Scientist: An exposed phenylalanine sits on the last helix of this target, the polar-differentiation response regulator DivK from Paraburkholderia. An 81-residue minibinder is modelled against it.

Target: MCGRILLADHDDDALTCLANLLEGMGYETASTRSRDELLQAARDFQPNVVIVDHAMPGMDRHGVTAVLRARNPGHTMLLIALTGWGRSSDGDALIAAGYDVHLVKPVGVDQLRFILSMIDA

Starting binder: GDYRVKLQYDAEEDVFRVRVLVDGEIVRQLKVRIDDDGNATLVEVVILAPVDDDPPYPPFTLTDEDGDPVTINARLFPRRN

Folding the sequences together gives this model.
């Protein structure tokens, strides 16, 4: 088992698809469907990576990234935001909001392999 | 220094835009393309400032479009050990 990836999306089909993809790569996953579930699961699951669909309600409020980090001191998490739009300005705003990585849906196997390969080095 | 890497996917160019920061300042900007075989190629690098000779992470090596190795002093996460 290479690591733990926490997923957050209100779309069940998207969660299932992404979880299956990541589990096929050897990761353990947990899925959440709300901001409150995400915050609780981050404490319980202690993920190395958190992937959030930024369209999920509550994700653009009150610095979710800051809350995740503040509630899990000493635990390093890579925070990835998924969006439906790939404009450069959209990515800049997400980086400023505290995400480490911005990806545009649909997310490819090769893109995920690239991002995740940089974690273990 | 505080060494950070941020990535964003640019769908119009089909590249990852990679920013390497030291103490909050961008020192490198890269474009990396993932081809159909899953290979990562460095398409562009912009050097904005020197970096220390001894970064807190091991260097990361990519291949440029000519097939030559390019060493990047950056990781998405610092190694804990």
């Amino acid at each position: 088992m290479c690591g733990r990836i926490l997923l957050a999306d209100h779309d069940d089909d998207a969660l299932t698809c992404l979880a299956n993809l990541l589990e096929g790569m050897g990761y353990e996953t947990a899925s959440t469907r709300s901001r409150d579930e995400l915050l609780q699961a981050a404490r319980d699951f202690q993920p190395n990576v958190v992937i959030v669909d930024h369209a999920m309600p509550g994700m653009d409020r009150h610095g979710v990234t800051a809350v995740l980090r503040a509630r899990n001191p000493g635990h390093t998490m890579l925070l990835i935001a998924l969006t439906g739009w790939g404009r450069s300005s959209d990515g800049d705003a997400l980086i400023a909001a505290g995400y480490d990585v911005h990806l545009v849906k649909p997310v490819g196997v090769d893109q995920l392999r690239f991002i995740l390969s940089m974690i273990d080095a | 220094g505080d060494y950070r890497v941020k990535l964003q996917y640019d769908a119009e160019e089909d590249v990852f835009r990679v920013r390497v920061l030291v103490d909050g300042e961008i020192v490198r900007q890269l474009k990396v393309r993932i081809d159909d075989d899953g290979n990562a190629t460095l398409v562009e690098v912009v050097i904005l400032a020197p970096v220390d000779d001894d970064p807190p992470y091991p260097p990361f090596t990519l291949t440029d479009e000519d097939g030559d190795p390019v060493t990047i002093n950056a990781r998405l996460f610092p190694r804990r050990n």

How do they meet?

Colleague: The binder's first strand pairs with the target's strand at H102, while its sheet covers that phenylalanine, F114. Every structure and binding verdict here is a computed prediction, untested by experiment. We compare each step with the parent sequence, the best design so far. Substitutions are in the binder, and the residues they contact belong to the target.

Scientist: The first step combines Y9F, F16M and V32G. Y9 pairs with H102 and touches L103 and V104, F16 meets L103, Q111, F114 and I115, and V32 meets F114. What happens?

Colleague: Predicted binding is reduced, and no reliable complex emerges. Stripping cover from F114 may contribute, though the substitutions cannot be separated.

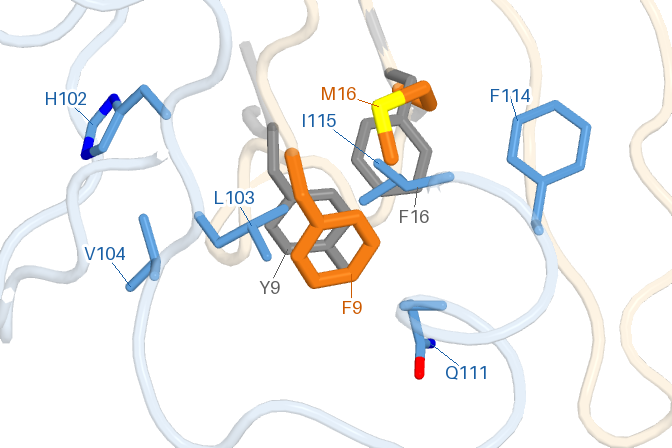
Binder Y9F and F16M near target H102, L103 and F114, with old side chains gray, new ones orange and target residues blue. Here and below, any dashes link polar atoms that lie close in one sampled model; only those that persist from model to model count as bonds in the text.

Scientist: What about I34L, on the third strand? I34 rests against D110 and F114.

Colleague: It is expected to enhance affinity and joins the parent sequence. Leucine keeps both contacts and adds Q111, so branching farther from the backbone probably fits this helix better.

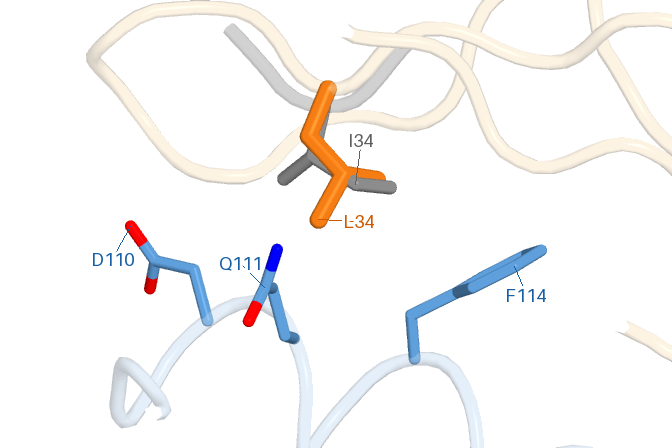
Binder I34L beside target D110, Q111 and F114.

Scientist: And Q8N? Q8 hydrogen-bonds to the S88 backbone and touches G91.

Colleague: Predicted binding is essentially unchanged, so Q8 stays. The shorter amide loses the hydrogen bond but touches G91 and H102, while binder A11 reaches G86, perhaps compensating.

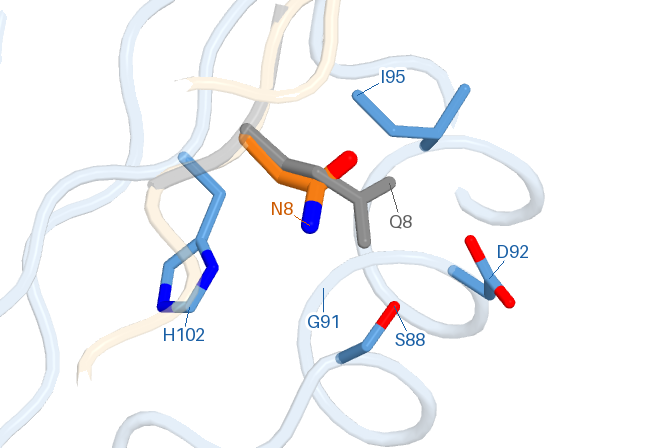
Binder Q8N near target S88, G91 and H102.

Scientist: Next come K6E, L7I and L76K. K6 touches I95 and forms a salt bridge with D100. L7 pairs with D100 and H102 and touches V101 and I115. L76, in a loop, contacts L78, M118 and I119.

Colleague: The set is expected to reduce affinity and yields no trustworthy arrangement. Glutamate might repel D100, and lysine would bring charge into a nonpolar patch.

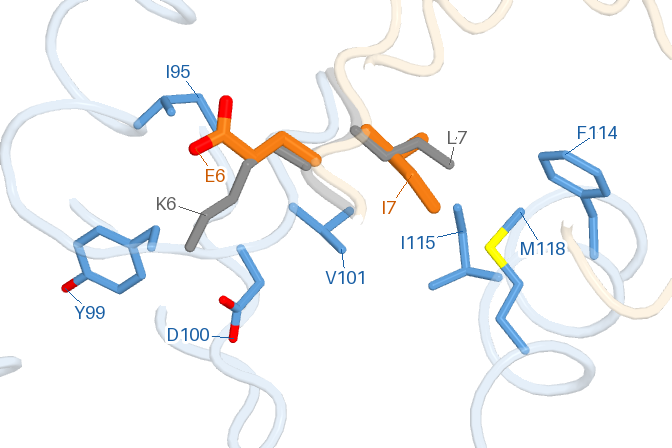
Binder L7I and K6E near target I95, D100, V101 and I115.

Scientist: What if that lysine, with its I95 and D100 contacts, changes through K6M alone?

Colleague: Predicted binding is improved, and M6 is carried forward. Methionine keeps the I95 contact, binder R4 takes over the salt bridge, and binder Q8 gains H102. A nonpolar chain plausibly suits I95 better.

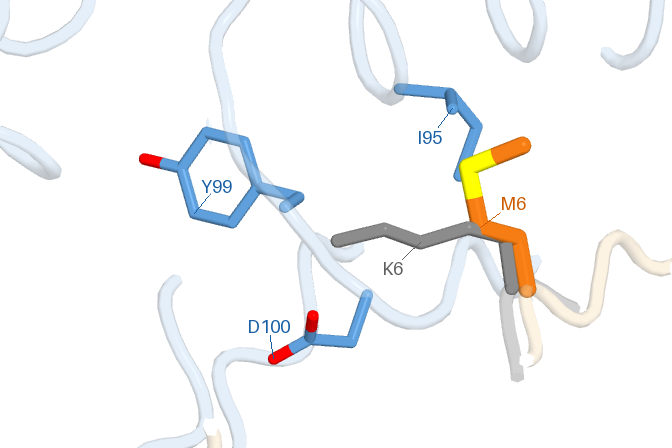
Binder K6M near target I95, Y99 and D100.

Scientist: Now L62F, R80Q and N81Q. L62, on the fifth strand, grazes F114. In the tail, R80 touches T76 and N81 hydrogen-bonds to the R69 backbone.

Colleague: Predicted binding is greatly improved, and all three enter the parent sequence. F62 lies against M118, Q80 meets G74, and Q81 only brushes R69. Binder R75 and P78 gain I119, and binder R79 pairs with M77. A better-seated tail could explain it, but no single substitution can take the credit.

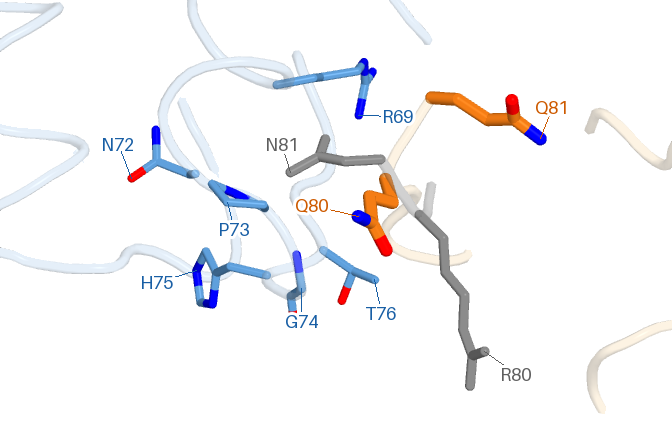
Binder R80Q and N81Q near target R69, G74 and T76.

Scientist: How about the loop substitutions D53P, F77M and R79G? D53 has no lasting contact, and F77 skims L78 and D120. R79 forms a salt bridge with D100 and hydrogen-bonds to R69, M77 and G98, despite sharing R69's charge.

Colleague: These are expected to reduce affinity. P53 makes no lasting contact either, M77 of the binder just grazes I119, and G79 grazes T76. Losing the arginine's network is a likely cause.

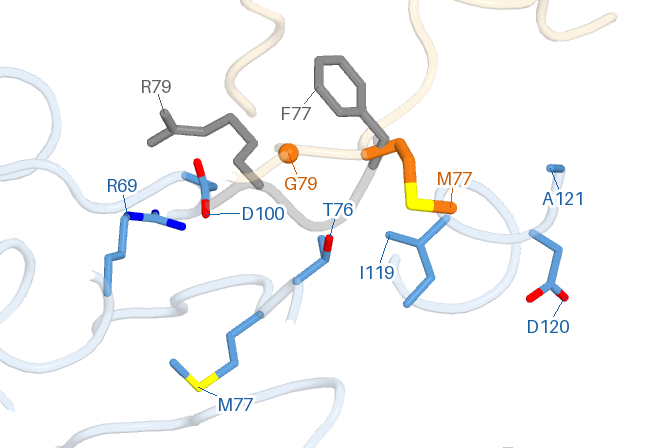
Binder R79G and F77M near target R69, M77, D100 and I119.

Scientist: Consider M6K, V18I and A40P, all in strands. The current residues touch I95, M118 and F114, respectively.

Colleague: Predicted binding is sharply reduced. Those contacts survive and K6 regains its salt bridge, but binder F62 loses M118 and binder R75 loses I119. This undoes a favorable substitution, and proline may also distort the sheet.

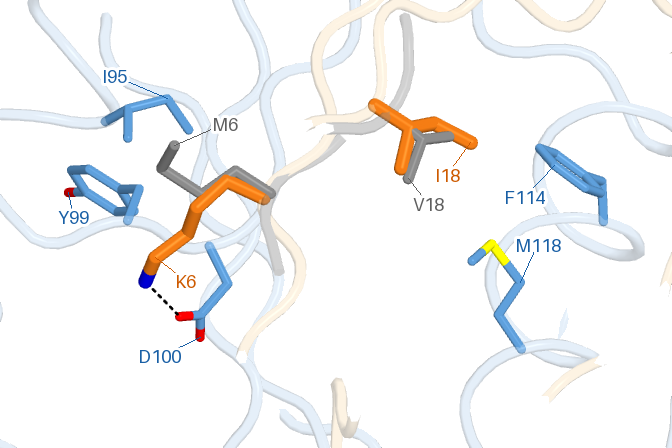
Binder M6K and V18I near target I95, D100 and M118.

Scientist: And V5R, L7I and F77M? V5 brushes D100, L7 pairs with the target strand beside V101 and I115, and F77 skims L78 and D120.

Colleague: A large drop in affinity is expected. R5 only grazes D100 and M118, and binder M77 has no stable partner. I7 adds M118 while binder F62 shifts from M118 to F114, suggesting disturbed packing along the helix.

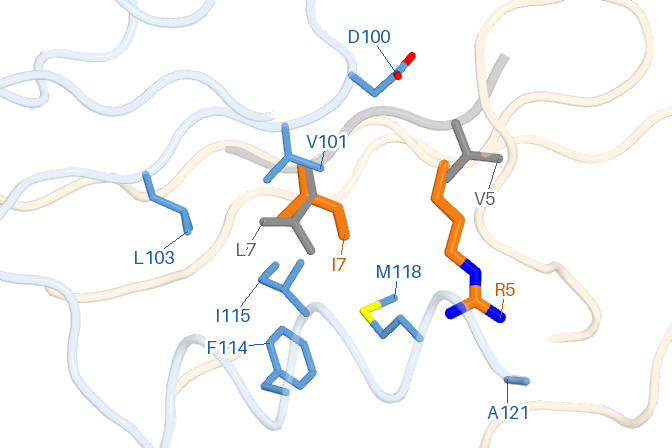
Binder L7I and V5R near target D100, V101, I115 and M118.

Scientist: What of Y9F, F16Y and Q81M? Y9 lies along H102 to V104, F16 contacts Q111, F114 and I115, and Q81 brushes R69.

Colleague: Predicted binding is much reduced, with no dependable placement of the binder. A hydroxyl at position 16 might be hard to bury, but that is conjecture.

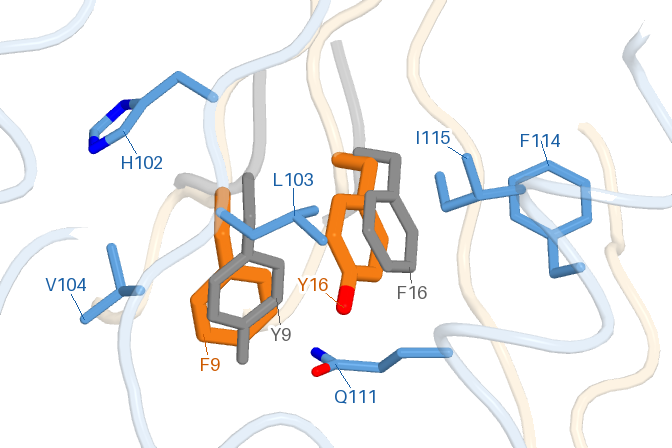
Binder F16Y and Y9F near target L103, Q111 and F114, with the variant overlaid on the earlier complex.

Scientist: Take L7I by itself, with L7 again pairing with D100 and H102 and touching V101 and I115.

Colleague: Alone, it is expected to reduce affinity. Isoleucine keeps those contacts and adds M118, but binder F62 loses M118 and binder R75 loses I119. Branching near the backbone probably unsettles the neighboring packing.

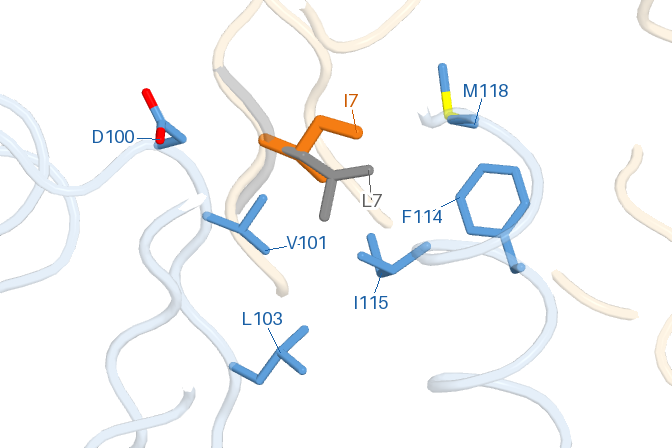
Binder L7I among target V101, I115 and M118.

Scientist: Then F77W, R79L and Q81N? F77 and Q81 make only glancing contacts, while R79 links R69, M77, G98 and D100.

Colleague: Here predicted binding is strongly reduced. W77 settles against T76, L78 and I119, but L79 and N81 hold nothing consistently. The added packing apparently cannot replace the polar network.

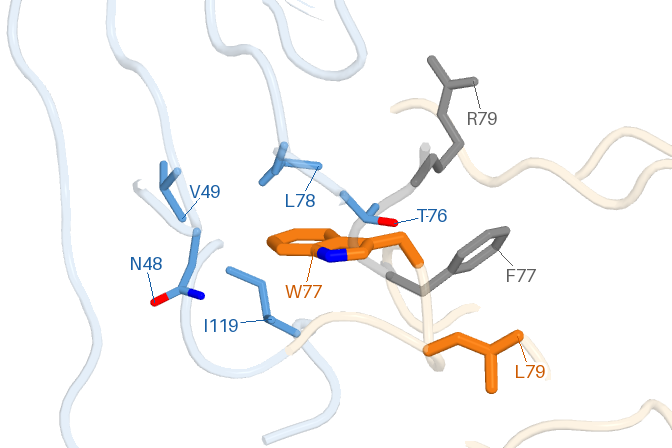
Binder R79L and F77W near target T76, L78 and I119, with the old binder overlaid on the new complex.

Scientist: Suppose we make F16Q, F60W and R79F. F16 covers Q111, F114 and I115, F60 touches S117 and M118, and R79 has that same network.

Colleague: That is expected to reduce affinity greatly, and the binder shifts. Q16 hydrogen-bonds to Q111 but leaves F114 and I115, W60 keeps only M118, and F79 skims M118 and I119. Hydrophobic cover and tail anchoring both seem to suffer.

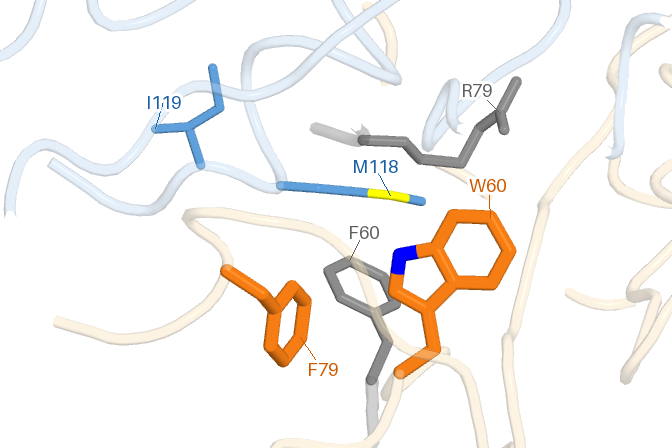
Binder R79F and F60W near target M118 and I119, with the old binder overlaid on the new complex.

Scientist: What about F16Y, R19E and Y57F? F16 sits on the F114 helix, R19 forms a salt bridge with D92, and Y57 touches D120.

Colleague: Predicted binding is heavily reduced, leaving no credible complex. Glutamate could repel D92, and the hydroxyl at position 16 is again a suspect.

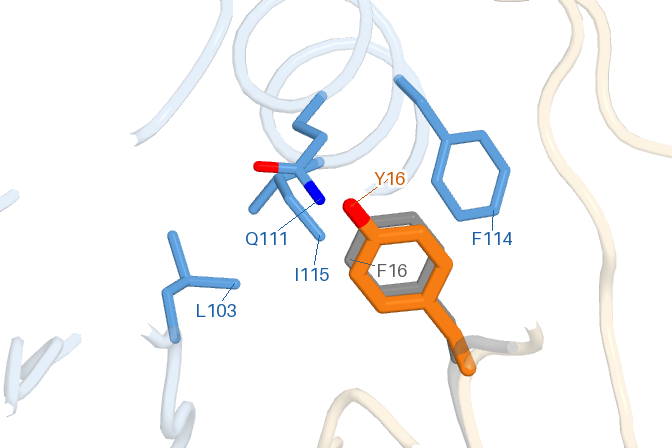
Binder F16Y near target Q111, F114 and I115, with the variant overlaid on the earlier complex.

Scientist: And Q8S, L76H and R79P? Q8 bonds to S88 and R79 holds its network. L76 touches V101, M118 and I119, with backbone bonds to M118 and D120.

Colleague: Expected affinity falls steeply, and the binder's position is uncertain. Proline lacks both arginine's charge and a backbone NH, and histidine may be too polar for its patch.

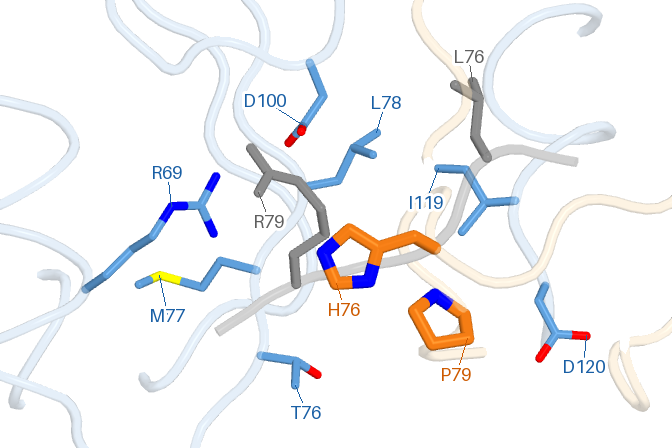
Binder R79P and L76H near target R69, M77, D100 and I119, with the variant overlaid on the earlier complex.

Scientist: How do R17N, R19E and Y57G fare? R17 has no regular partner, R19 pairs with D92, and Y57 meets D120.

Colleague: Predicted binding is reduced by a wide margin. None of the new residues keeps a stable contact. Reversing the charge facing D92 and removing the ring beside D120 may both matter.

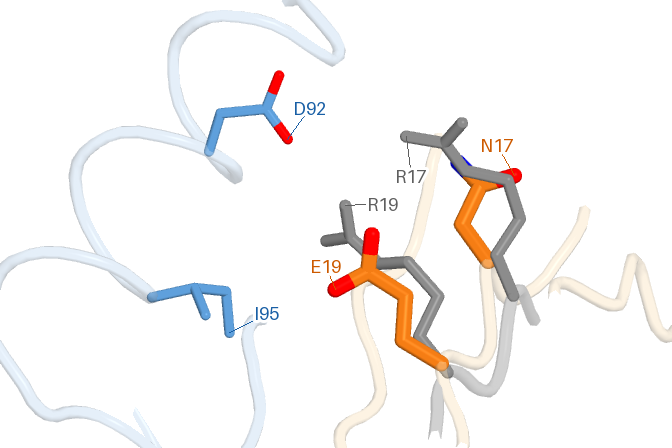
Binder R19E and R17N near target D92 and I95.

Scientist: And R79G alone, at the residue linking R69, M77, G98 and D100?

Colleague: It is expected to reduce affinity. Glycine merely brushes R69, T76 and M77, and even the backbone hydrogen bonds disappear. The arginine probably holds the tail in place.

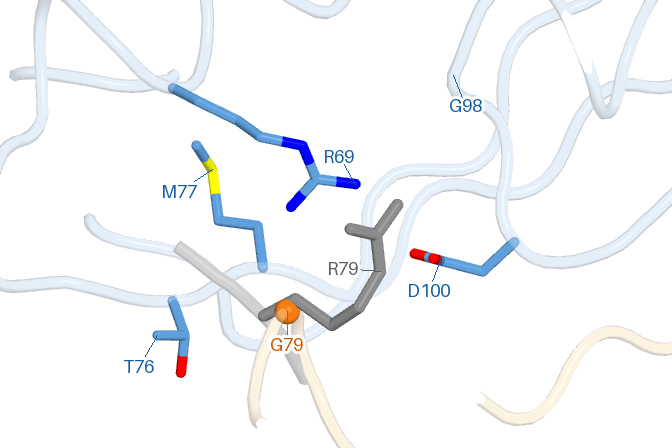
Binder R79G near target R69, M77, G98 and D100.

Scientist: Which design comes out best?

Colleague: The one carrying K6M, I34L, L62F, R80Q and N81Q. Its predicted binding is greatly improved over the start, with a confidently modelled interface.

Final binder: GDYRVMLQYDAEEDVFRVRVLVDGEIVRQLKVRLDDDGNATLVEVVILAPVDDDPPYPPFTFTDEDGDPVTINARLFPRQQ

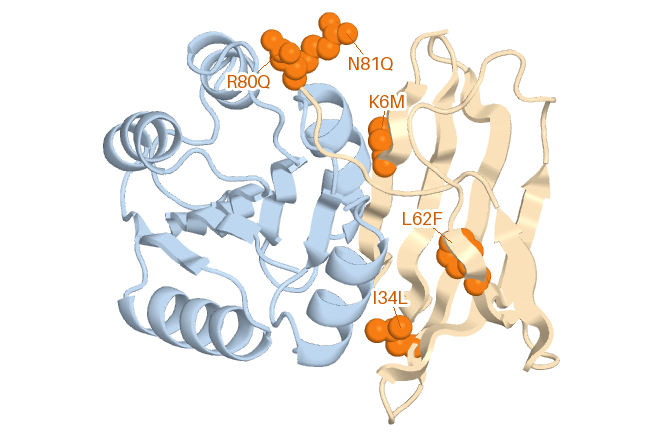
The final complex, with the target pale blue, the binder pale orange and side chains that differ from the start as orange spheres.

Scientist: So what does this target want?

Colleague: The predictions favor backbone pairing with target D100 and H102 through binder L7 and Y9, and nonpolar cover for target F114, I115 and M118 from binder F16, L34, L76 and probably F62. Single substitutions support leucine over isoleucine at binder positions 7 and 34, methionine over lysine at 6, and arginine over glycine at 79, which faces target D100. Binder position 8 tolerates either amide.

On the weaker evidence of combined substitutions, the predictions also favor keeping binder R19 opposite target D92, and glutamines ending the tail. They argue against acidic residues facing target D92 or D100, polar groups at binder positions 16 and 76, and proline in the sheet.